# Reshaping a nanobody against Fusobacterium YoeB

The target is a putative mRNA interferase, YoeB, from Fusobacterium; the sequence may cover just one domain.

Target sequence: MDNYKWNPDGWREYLNWVAQNKINIVEKIINLIEDILKNGALKGIGKPERLKHTKNKILYSRRIDQYNRLIYGIEAETNKPYFISCIGHYKNLKEILKRVEDIELK

Starting nanobody: QVQLVESGGGSVQAGGSLRLSCVASGDINDDWAMGWFRQAPGKEREGVAALPAADGEAYYADSVKGRFTVSLDNAKNTVYLQMNSLKPEDTALYYCAALSRRGSSGYYLGYVQYWGQGTQVTVSA

Folding the sequences together gives this model.
Amino acid sequence: MDNYKWNPDGWREYLNWVAQNKINIVEKIINLIEDILKNGALKGIGKPERLKHTKNKILYSRRIDQYNRLIYGIEAETNKPYFISCIGHYKNLKEILKRVEDIELK
Amino acid sequence: QVQLVESGGGSVQAGGSLRLSCVASGDINDDWAMGWFRQAPGKEREGVAALPAADGEAYYADSVKGRFTVSLDNAKNTVYLQMNSLKPEDTALYYCAALSRRGSSGYYLGYVQYWGQGTQVTVSA
């Protein structure tokens, strides 16, 4: 039974961290995912915050490290976390919004 | 449930080539990625390559880029690792792995869903 899923582009970013043996980053992402599942979108580790200027999309971030953020939302249809990106800062917000243009988030 | 069986390991001299195969039994679909990992004696298991099953670009560890190529034959449910220009440092037990972009709750080393039993690659100087 699935309790979360990755956007395909975010999944590829995650796979790259795995292939590059960036173990500290991979472990942090896993810990953030588990914390989101336990505590919800805005409580817990990684300085969770609601992203601004996302208009009709409700998006959140948590800190992976100094340079990288985990960007996610909650899929409206399933009420499950949807992971969108795990490399870089949300300064690429236009790209992030494109990844979820066809997904209903709440 | 997915079962993974590796083959193609062996002994070669430095500069040689080997091709590893991994046959997956069970349903592999677009939500999966297939990977290769390796573990040398006394070292931690490390990633080598990863390939999304759906229309994906392969990702490689820096130490193998340009020498190793991962590919997938969907008709045979088989992932391959072509290893060229082998070096003694490539000596390791090589594991096939399946990773899913969909997960369940559970805090278990969670980026690999299924492991194969491994196939030994030994590269002599």
């Amino acid at each position: 039974m699935d309790n979360y899923k990755w956007n395909p582009d975010g999944w590829r970013e995650y796979l790259n961290w795995v292939a590059q043996n960036k173990i500290n980053i991979v472990e942090k992402i896993i810990n953030l995912i588990e914390d989101i599942l336990k505590n919800g979108a805005l409580k817990g580790i990684g300085k969770p915050e609601r992203l601004k200027h996302t208009k009709n999309k409700i998006l959140y971030s948590r800190r992976i490290d100094q340079y990288n953020r985990l960007i996610y939302g909650i899929e409206a249809e399933t009420n499950k976390p949807y992971f969108i990106s795990c490399i870089g800062h949300y300064k690429n917000l236009k790209e992030i919004l494109k990844r979820v243009e066809d997904i209903e988030l709440k | 449930q997915v079962q993974l069986v590796e083959s193609g390991g062996g002994s070669v001299q430095a500069g040689g080539s080997l091709r590893l195969s991994c046959v997956a039994s069970g349903d592999i679909n677009d939500d999966w990625a297939m990977g290769w990992f390796r573990q040398a004696p006394g070292k931690e298991r490390e990633g080598v390559a990863a390939l999304p099953a759906a229309d994906g670009e392969a990702y490689y560890a820096d130490s193998v880029k340009g020498r190793f190529t991962v590919s997938l034959d969907n008709a045979k449910n088989t992932v391959y690792l072509q290893m060229n220009s082998l070096k003694p440092e490539d000596t390791a037990l090589y594991y096939c792995a399946a990773l899913s972009r969909r997960g369940s709750s559970g805090y278990y080393l969670g980026y690999v869903q299924y492991w194969g039993q491994g196939t030994q690659v030994t590269v002599s100087a």

The site combines the target's N-terminal loop, M1 to W6, with a helical surface where hydrophobic W11, Y14, L15, V26 and I30 are accompanied by charged R12 and E34. Numbering is sequential along each chain and follows no antibody scheme. Nothing here has been tested at the bench: structures and binding outcomes alike are computed.

## Round 1: S105P

S105, in the binder's CDR3, hydrogen-bonds to target N3. With proline there, predicted affinity increases, and the variant becomes the working design. P105 trades that bond for contact with target M1, while binder L99 reaches target L15. The ring may help by stiffening the loop.

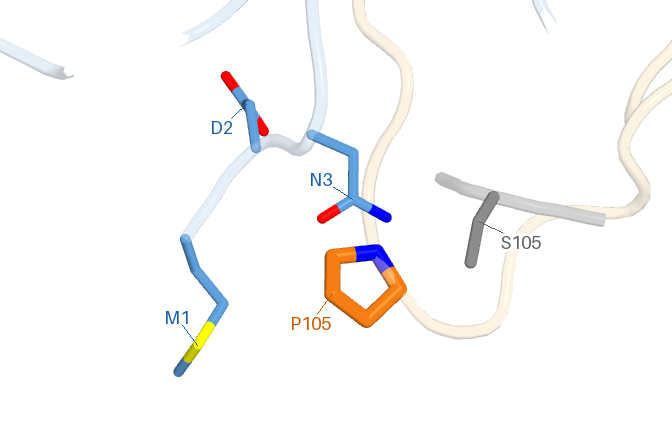
S105P beside target M1, D2 and N3, with the old binder overlaid on the new pose (old side chain gray, new orange, target blue). These views use one predicted model apiece and draw its polar contacts as dashes; a bond that most other predictions lack is treated as absent in the text.

## Round 2: R101N and Y111E

In CDR3, R101 hydrogen-bonds to the backbone of target W6 and lies against W6, P8 and W11; binder Y111 touches target I23 and V26. The double substitution underperforms badly in silico, yielding no reliable pose. Shortening one side chain and putting charge near hydrophobic residues could both contribute.

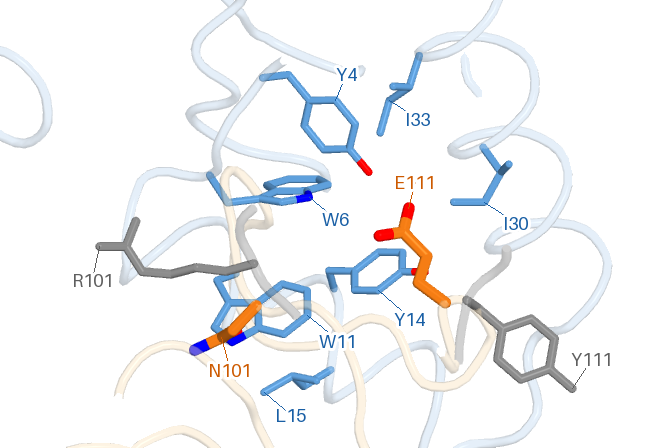
R101N and Y111E overlaid on the earlier pose, near target W6, W11, Y14 and I30.

## Round 3: Y59L, P105S and G110L

Y59 in CDR2 rests on target R12 and N16. In CDR3, P105 touches target M1, and G110 grazes target Y14 and I30. The trio outperforms the working design in silico and is carried forward, undoing the proline.

L59 adds target L15 to its contacts. L110 meets target V26 and forms a backbone hydrogen bond with Y14, while the restored S105 bonds to target N3 and E34. The leucines plausibly cover more hydrophobic surface, though no substitution can be credited alone.

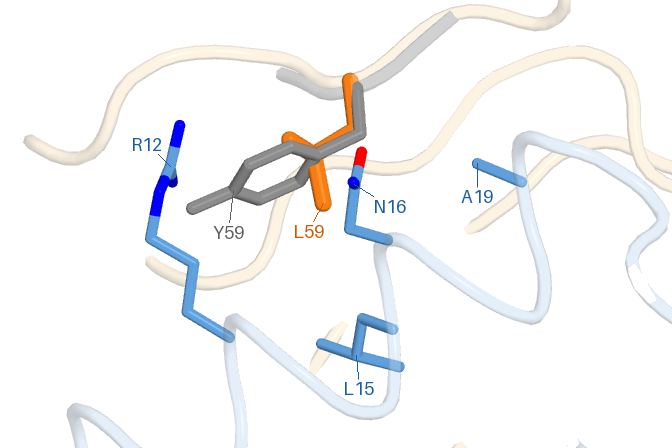
Y59L among target R12, L15, N16 and A19.

## Round 4: G103D

G103 in CDR3 pairs its backbone with those of target N3 and Y4. Predicted affinity decreases sharply with aspartate, and no convincing complex emerges. Such close pairing probably leaves little room for a side chain.

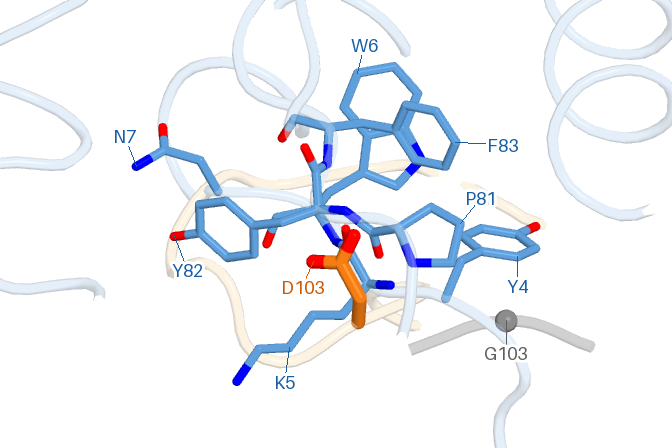
G103D overlaid on the earlier pose, near target Y4, K5, W6 and Y82.

## Round 5: Y111D

Binder Y111 now sits against target Y4, I30 and I33 and hydrogen-bonds to E34. Aspartate underperforms in silico. D111 touches target Y14 and I30 but lacks the bond to E34. A short carboxylate seems poorly suited to a hydrophobic patch with an acidic edge.

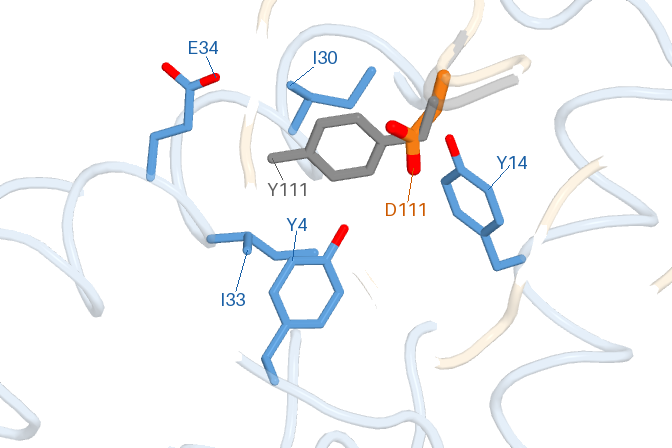
Y111D with target Y4, Y14, I30, I33 and E34.

## Round 6: R101Y and S104K

Binder R101 holds the backbone of target W6 and touches P8 and W11; nearby in CDR3, S104 bonds to the backbone of target M1. Replacing both brings a large decrease in predicted affinity and leaves the pose uncertain. The ring may fit poorly, or lysine may forfeit serine's short-range bond.

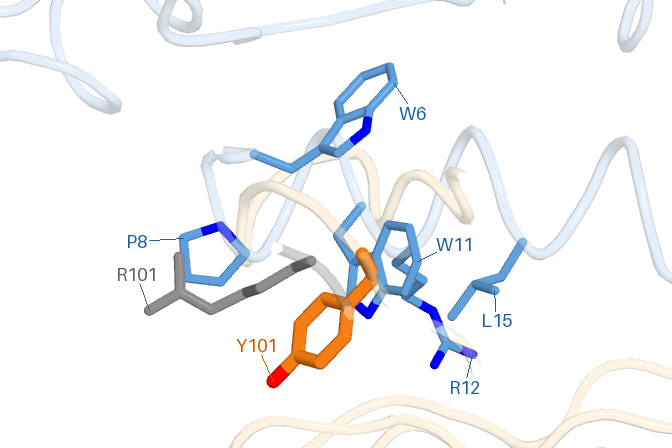
R101Y overlaid on the earlier pose, near target W6, P8 and W11.

## Round 7: Y107Q, Y108R and Y111D

Of these CDR3 tyrosines, Y107 covers target I30, N31 and E34, Y108 only brushes target Y4 and I30, and Y111 engages target Y4, I30, I33 and E34. The variant underperforms in silico. All the replacements make only glancing contact, and binder S105 and G106 lose their bonds to target E34. The rings may help seat the loop on the helix.

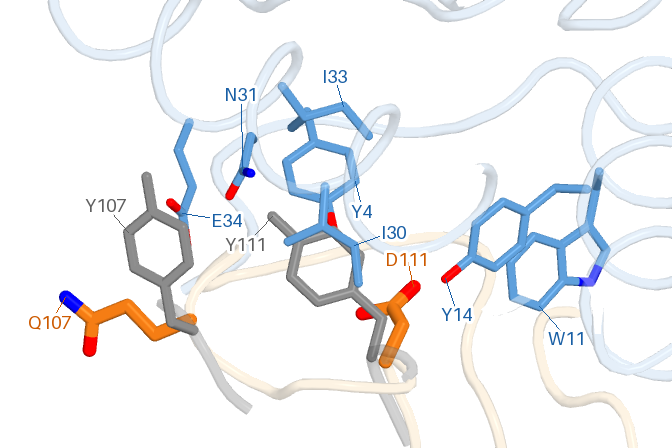
Y111D and Y107Q near target Y4, I30, N31 and E34.

## Round 8: P52L

P52 in CDR2 leans on target R12 and L15. Leucine leaves predicted affinity essentially unchanged, so proline stays. L52 touches the same residues, suggesting that its extra reach finds little useful surface.

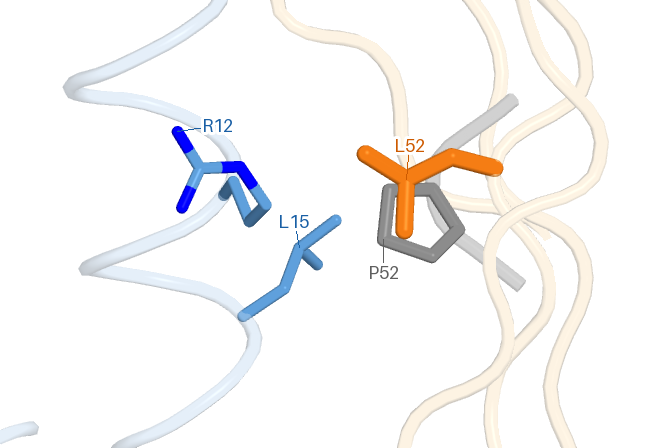
P52L beside target R12 and L15.

## Round 9: L59W and Y111L

Binder L59 contacts target R12, L15 and N16, while binder Y111 spans target Y4, I30, I33 and E34. This pair underperforms severely in silico, with no dependable pose. Tryptophan may crowd the helix, and leucine cannot supply tyrosine's hydroxyl, but the effects cannot be separated.

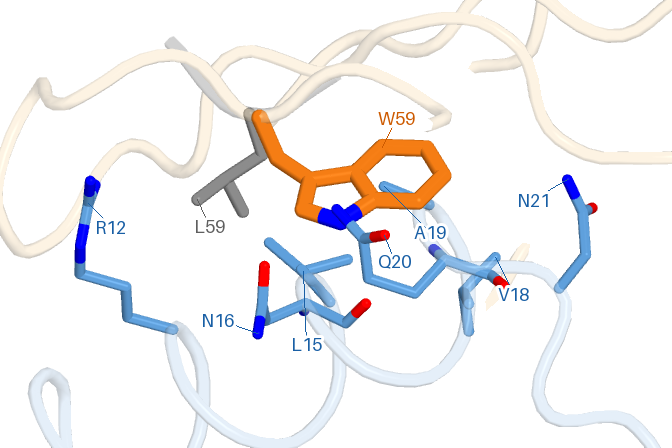
L59W overlaid on the earlier pose, near target R12, L15, N16 and A19.

## Round 10: W32L and A53L

Neither W32 in CDR1 nor A53 in CDR2 touches the target consistently. Predicted affinity increases, and both leucines join the working design. L32 only skims target W11, and L53 still has no lasting contact. Elsewhere, binder D62 gains a backbone hydrogen bond with target Q20, and binder L99 regains target L15. The leucines' own contacts do not explain the gain, which may be indirect.

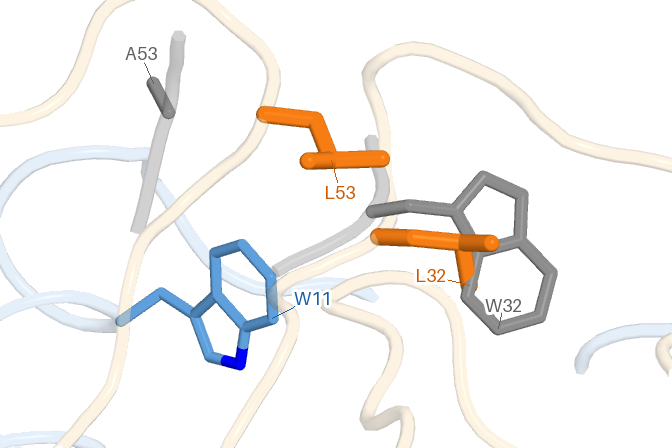
W32L and A53L with target W11.

## Round 11: P52N and L110F

Binder P52 touches target L15; binder L110 lies against target I23 and V26, with a backbone hydrogen bond to Y14. Together the substitutions decrease predicted affinity steeply, and the binder cannot be placed with confidence. A polar group beside target L15 or an oversized ring near V26 could be responsible.

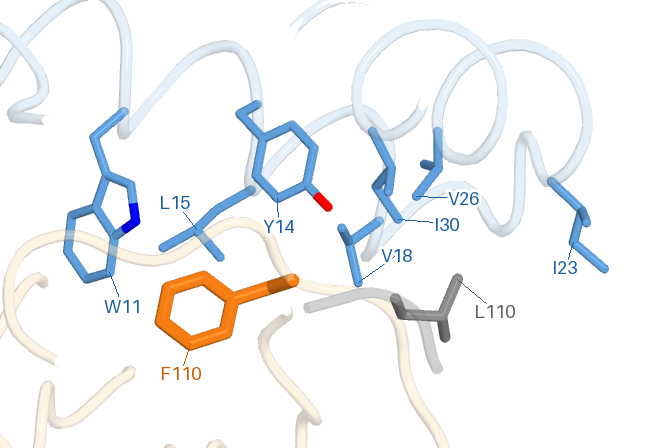
L110F among target Y14, V18, I23 and V26.

## Round 12: Y107L and Y111F

Binder Y107 covers target I30, N31 and E34, and binder Y111 bonds to E34 while touching target Y4, I30 and I33. The pair underperforms in silico. L107 retains only target E34. F111 adds target W11 and Y14 but loses the hydrogen bond, so its broader packing apparently fails to offset the missing hydroxyl, the smaller residue at 107, or both.

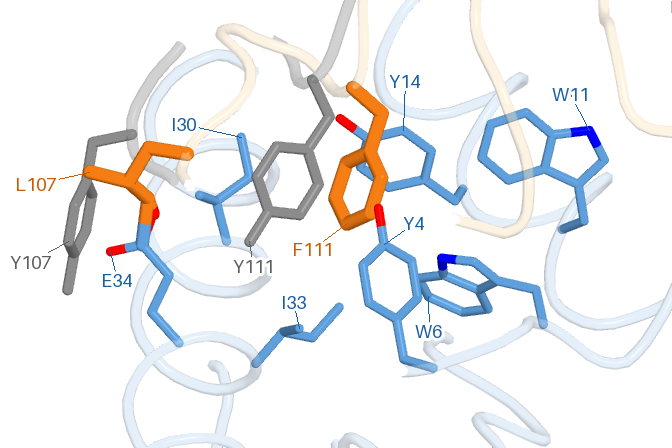
Y111F and Y107L near target Y4, W11, Y14, I30 and E34.

## Round 13: R101N and Y111F

Binder R101 grips the backbone of target W6 and rests on W11; binder Y111 occupies its patch beside target I30 and E34. Predicted affinity decreases. N101 preserves the backbone pairing and W11 contact but loses arginine's side-chain bond, and F111 makes no persistent contact. Asparagine is thus compatible with a pose, hinting that glutamate contributes to the result in round 2, although the backgrounds differ.

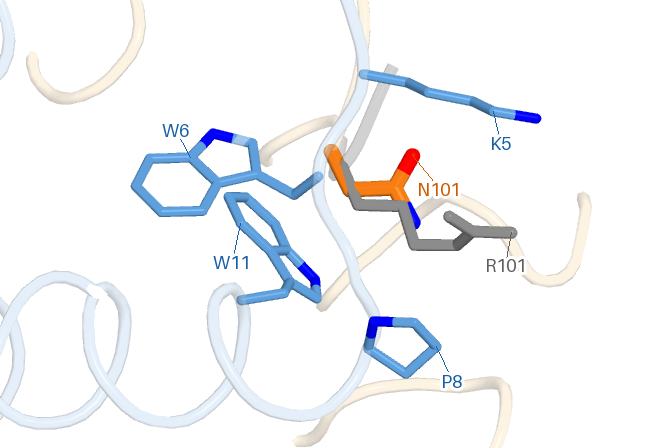
R101N beside target K5, W6, P8 and W11.

## Round 14: L59Y and G103Y

Binder L59 touches target R12, L15 and N16, and binder G103 pairs with target N3 and Y4. The variant underperforms by a wide margin in silico. The pose shifts: Y59 keeps target R12 and L15, but Y103 has no stable contact. Given round 4, losing glycine is the likelier cause.

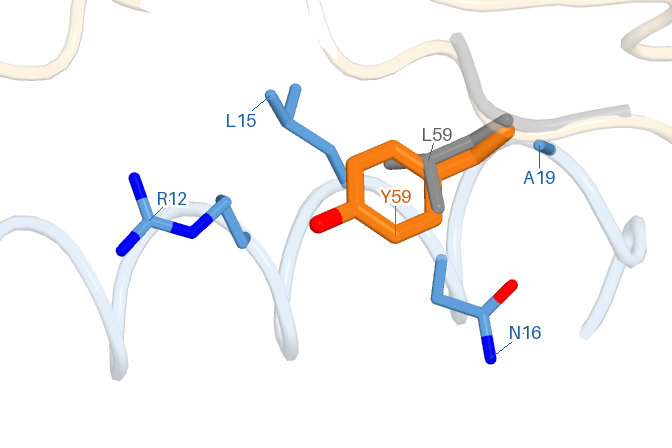
L59Y with target R12, L15, N16 and A19.

## Round 15: A33V

A33 in CDR1 tucks against target W11 and L15. Valine causes a large decrease in predicted affinity, with no trustworthy pose. The space probably fits a methyl group but not a branched side chain.

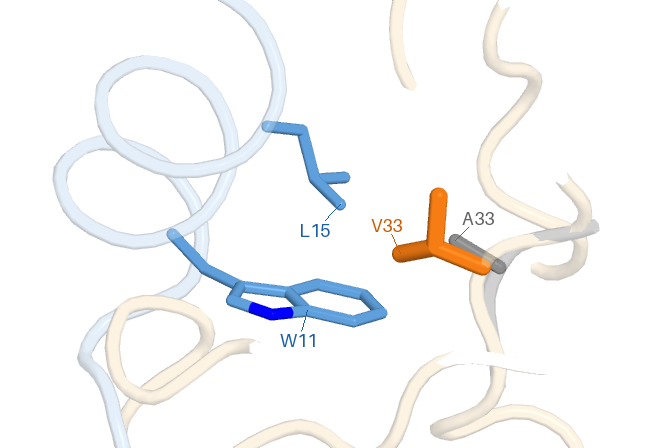
A33V overlaid on the earlier pose, beside target W11 and L15.

## Round 16: R101I

Binder R101 bonds to the backbone of target W6 through both main chain and side chain, and lies on W11. Isoleucine alone underperforms heavily in silico, and no well-defined complex results. It cannot make the side-chain bond, and its branching may disturb the backbone pairing.

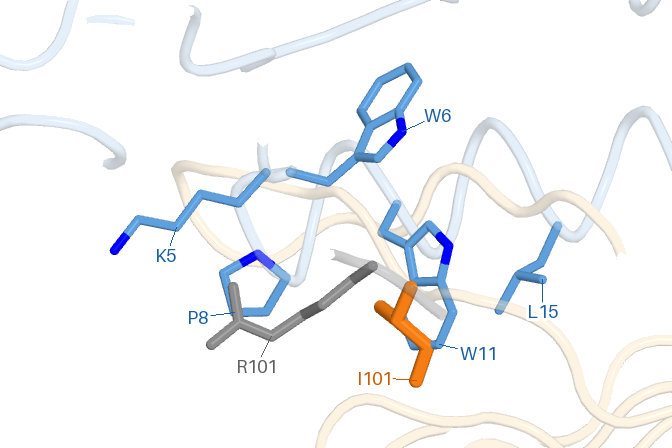
R101I overlaid on the earlier pose, near target W6, P8 and W11.

## The resulting design and what the target wants

The best design is that of round 10, carrying W32L, A53L, Y59L and G110L. It far outperforms the starting nanobody in silico, and its interface is predicted with confidence.

Final sequence: QVQLVESGGGSVQAGGSLRLSCVASGDINDDLAMGWFRQAPGKEREGVAALPLADGEALYADSVKGRFTVSLDNAKNTVYLQMNSLKPEDTALYYCAALSRRGSSGYYLLYVQYWGQGTQVTVSA

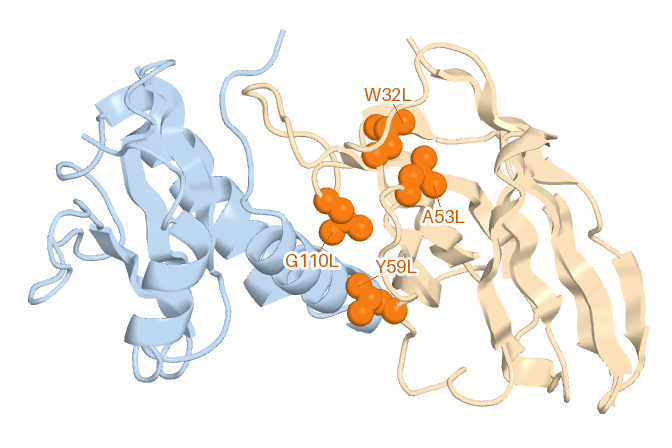
The final complex, with the target pale blue, the binder pale orange and substituted side chains as orange spheres.

Along the target's N-terminal loop, the predictions favor backbone pairing with CDR3, with glycine at binder position 103 and arginine at 101. Around target I30 and E34, they favor tyrosine at 111 and probably 107, with binder S105 and G106 adding hydrogen bonds.

On the remaining helical surface, they favor modest hydrophobic side chains: alanine at 33, proline or leucine at 52, and leucines at 59 and 110. The evidence for those last leucines, as for those at 32 and 53, comes from combined substitutions.

The predictions argue most clearly against aspartate at 103 or 111, valine at 33 and isoleucine at 101. Tryptophan at 59, tyrosine at 101 or 103 and phenylalanine at 110 are also suspect, though each appears only alongside another change.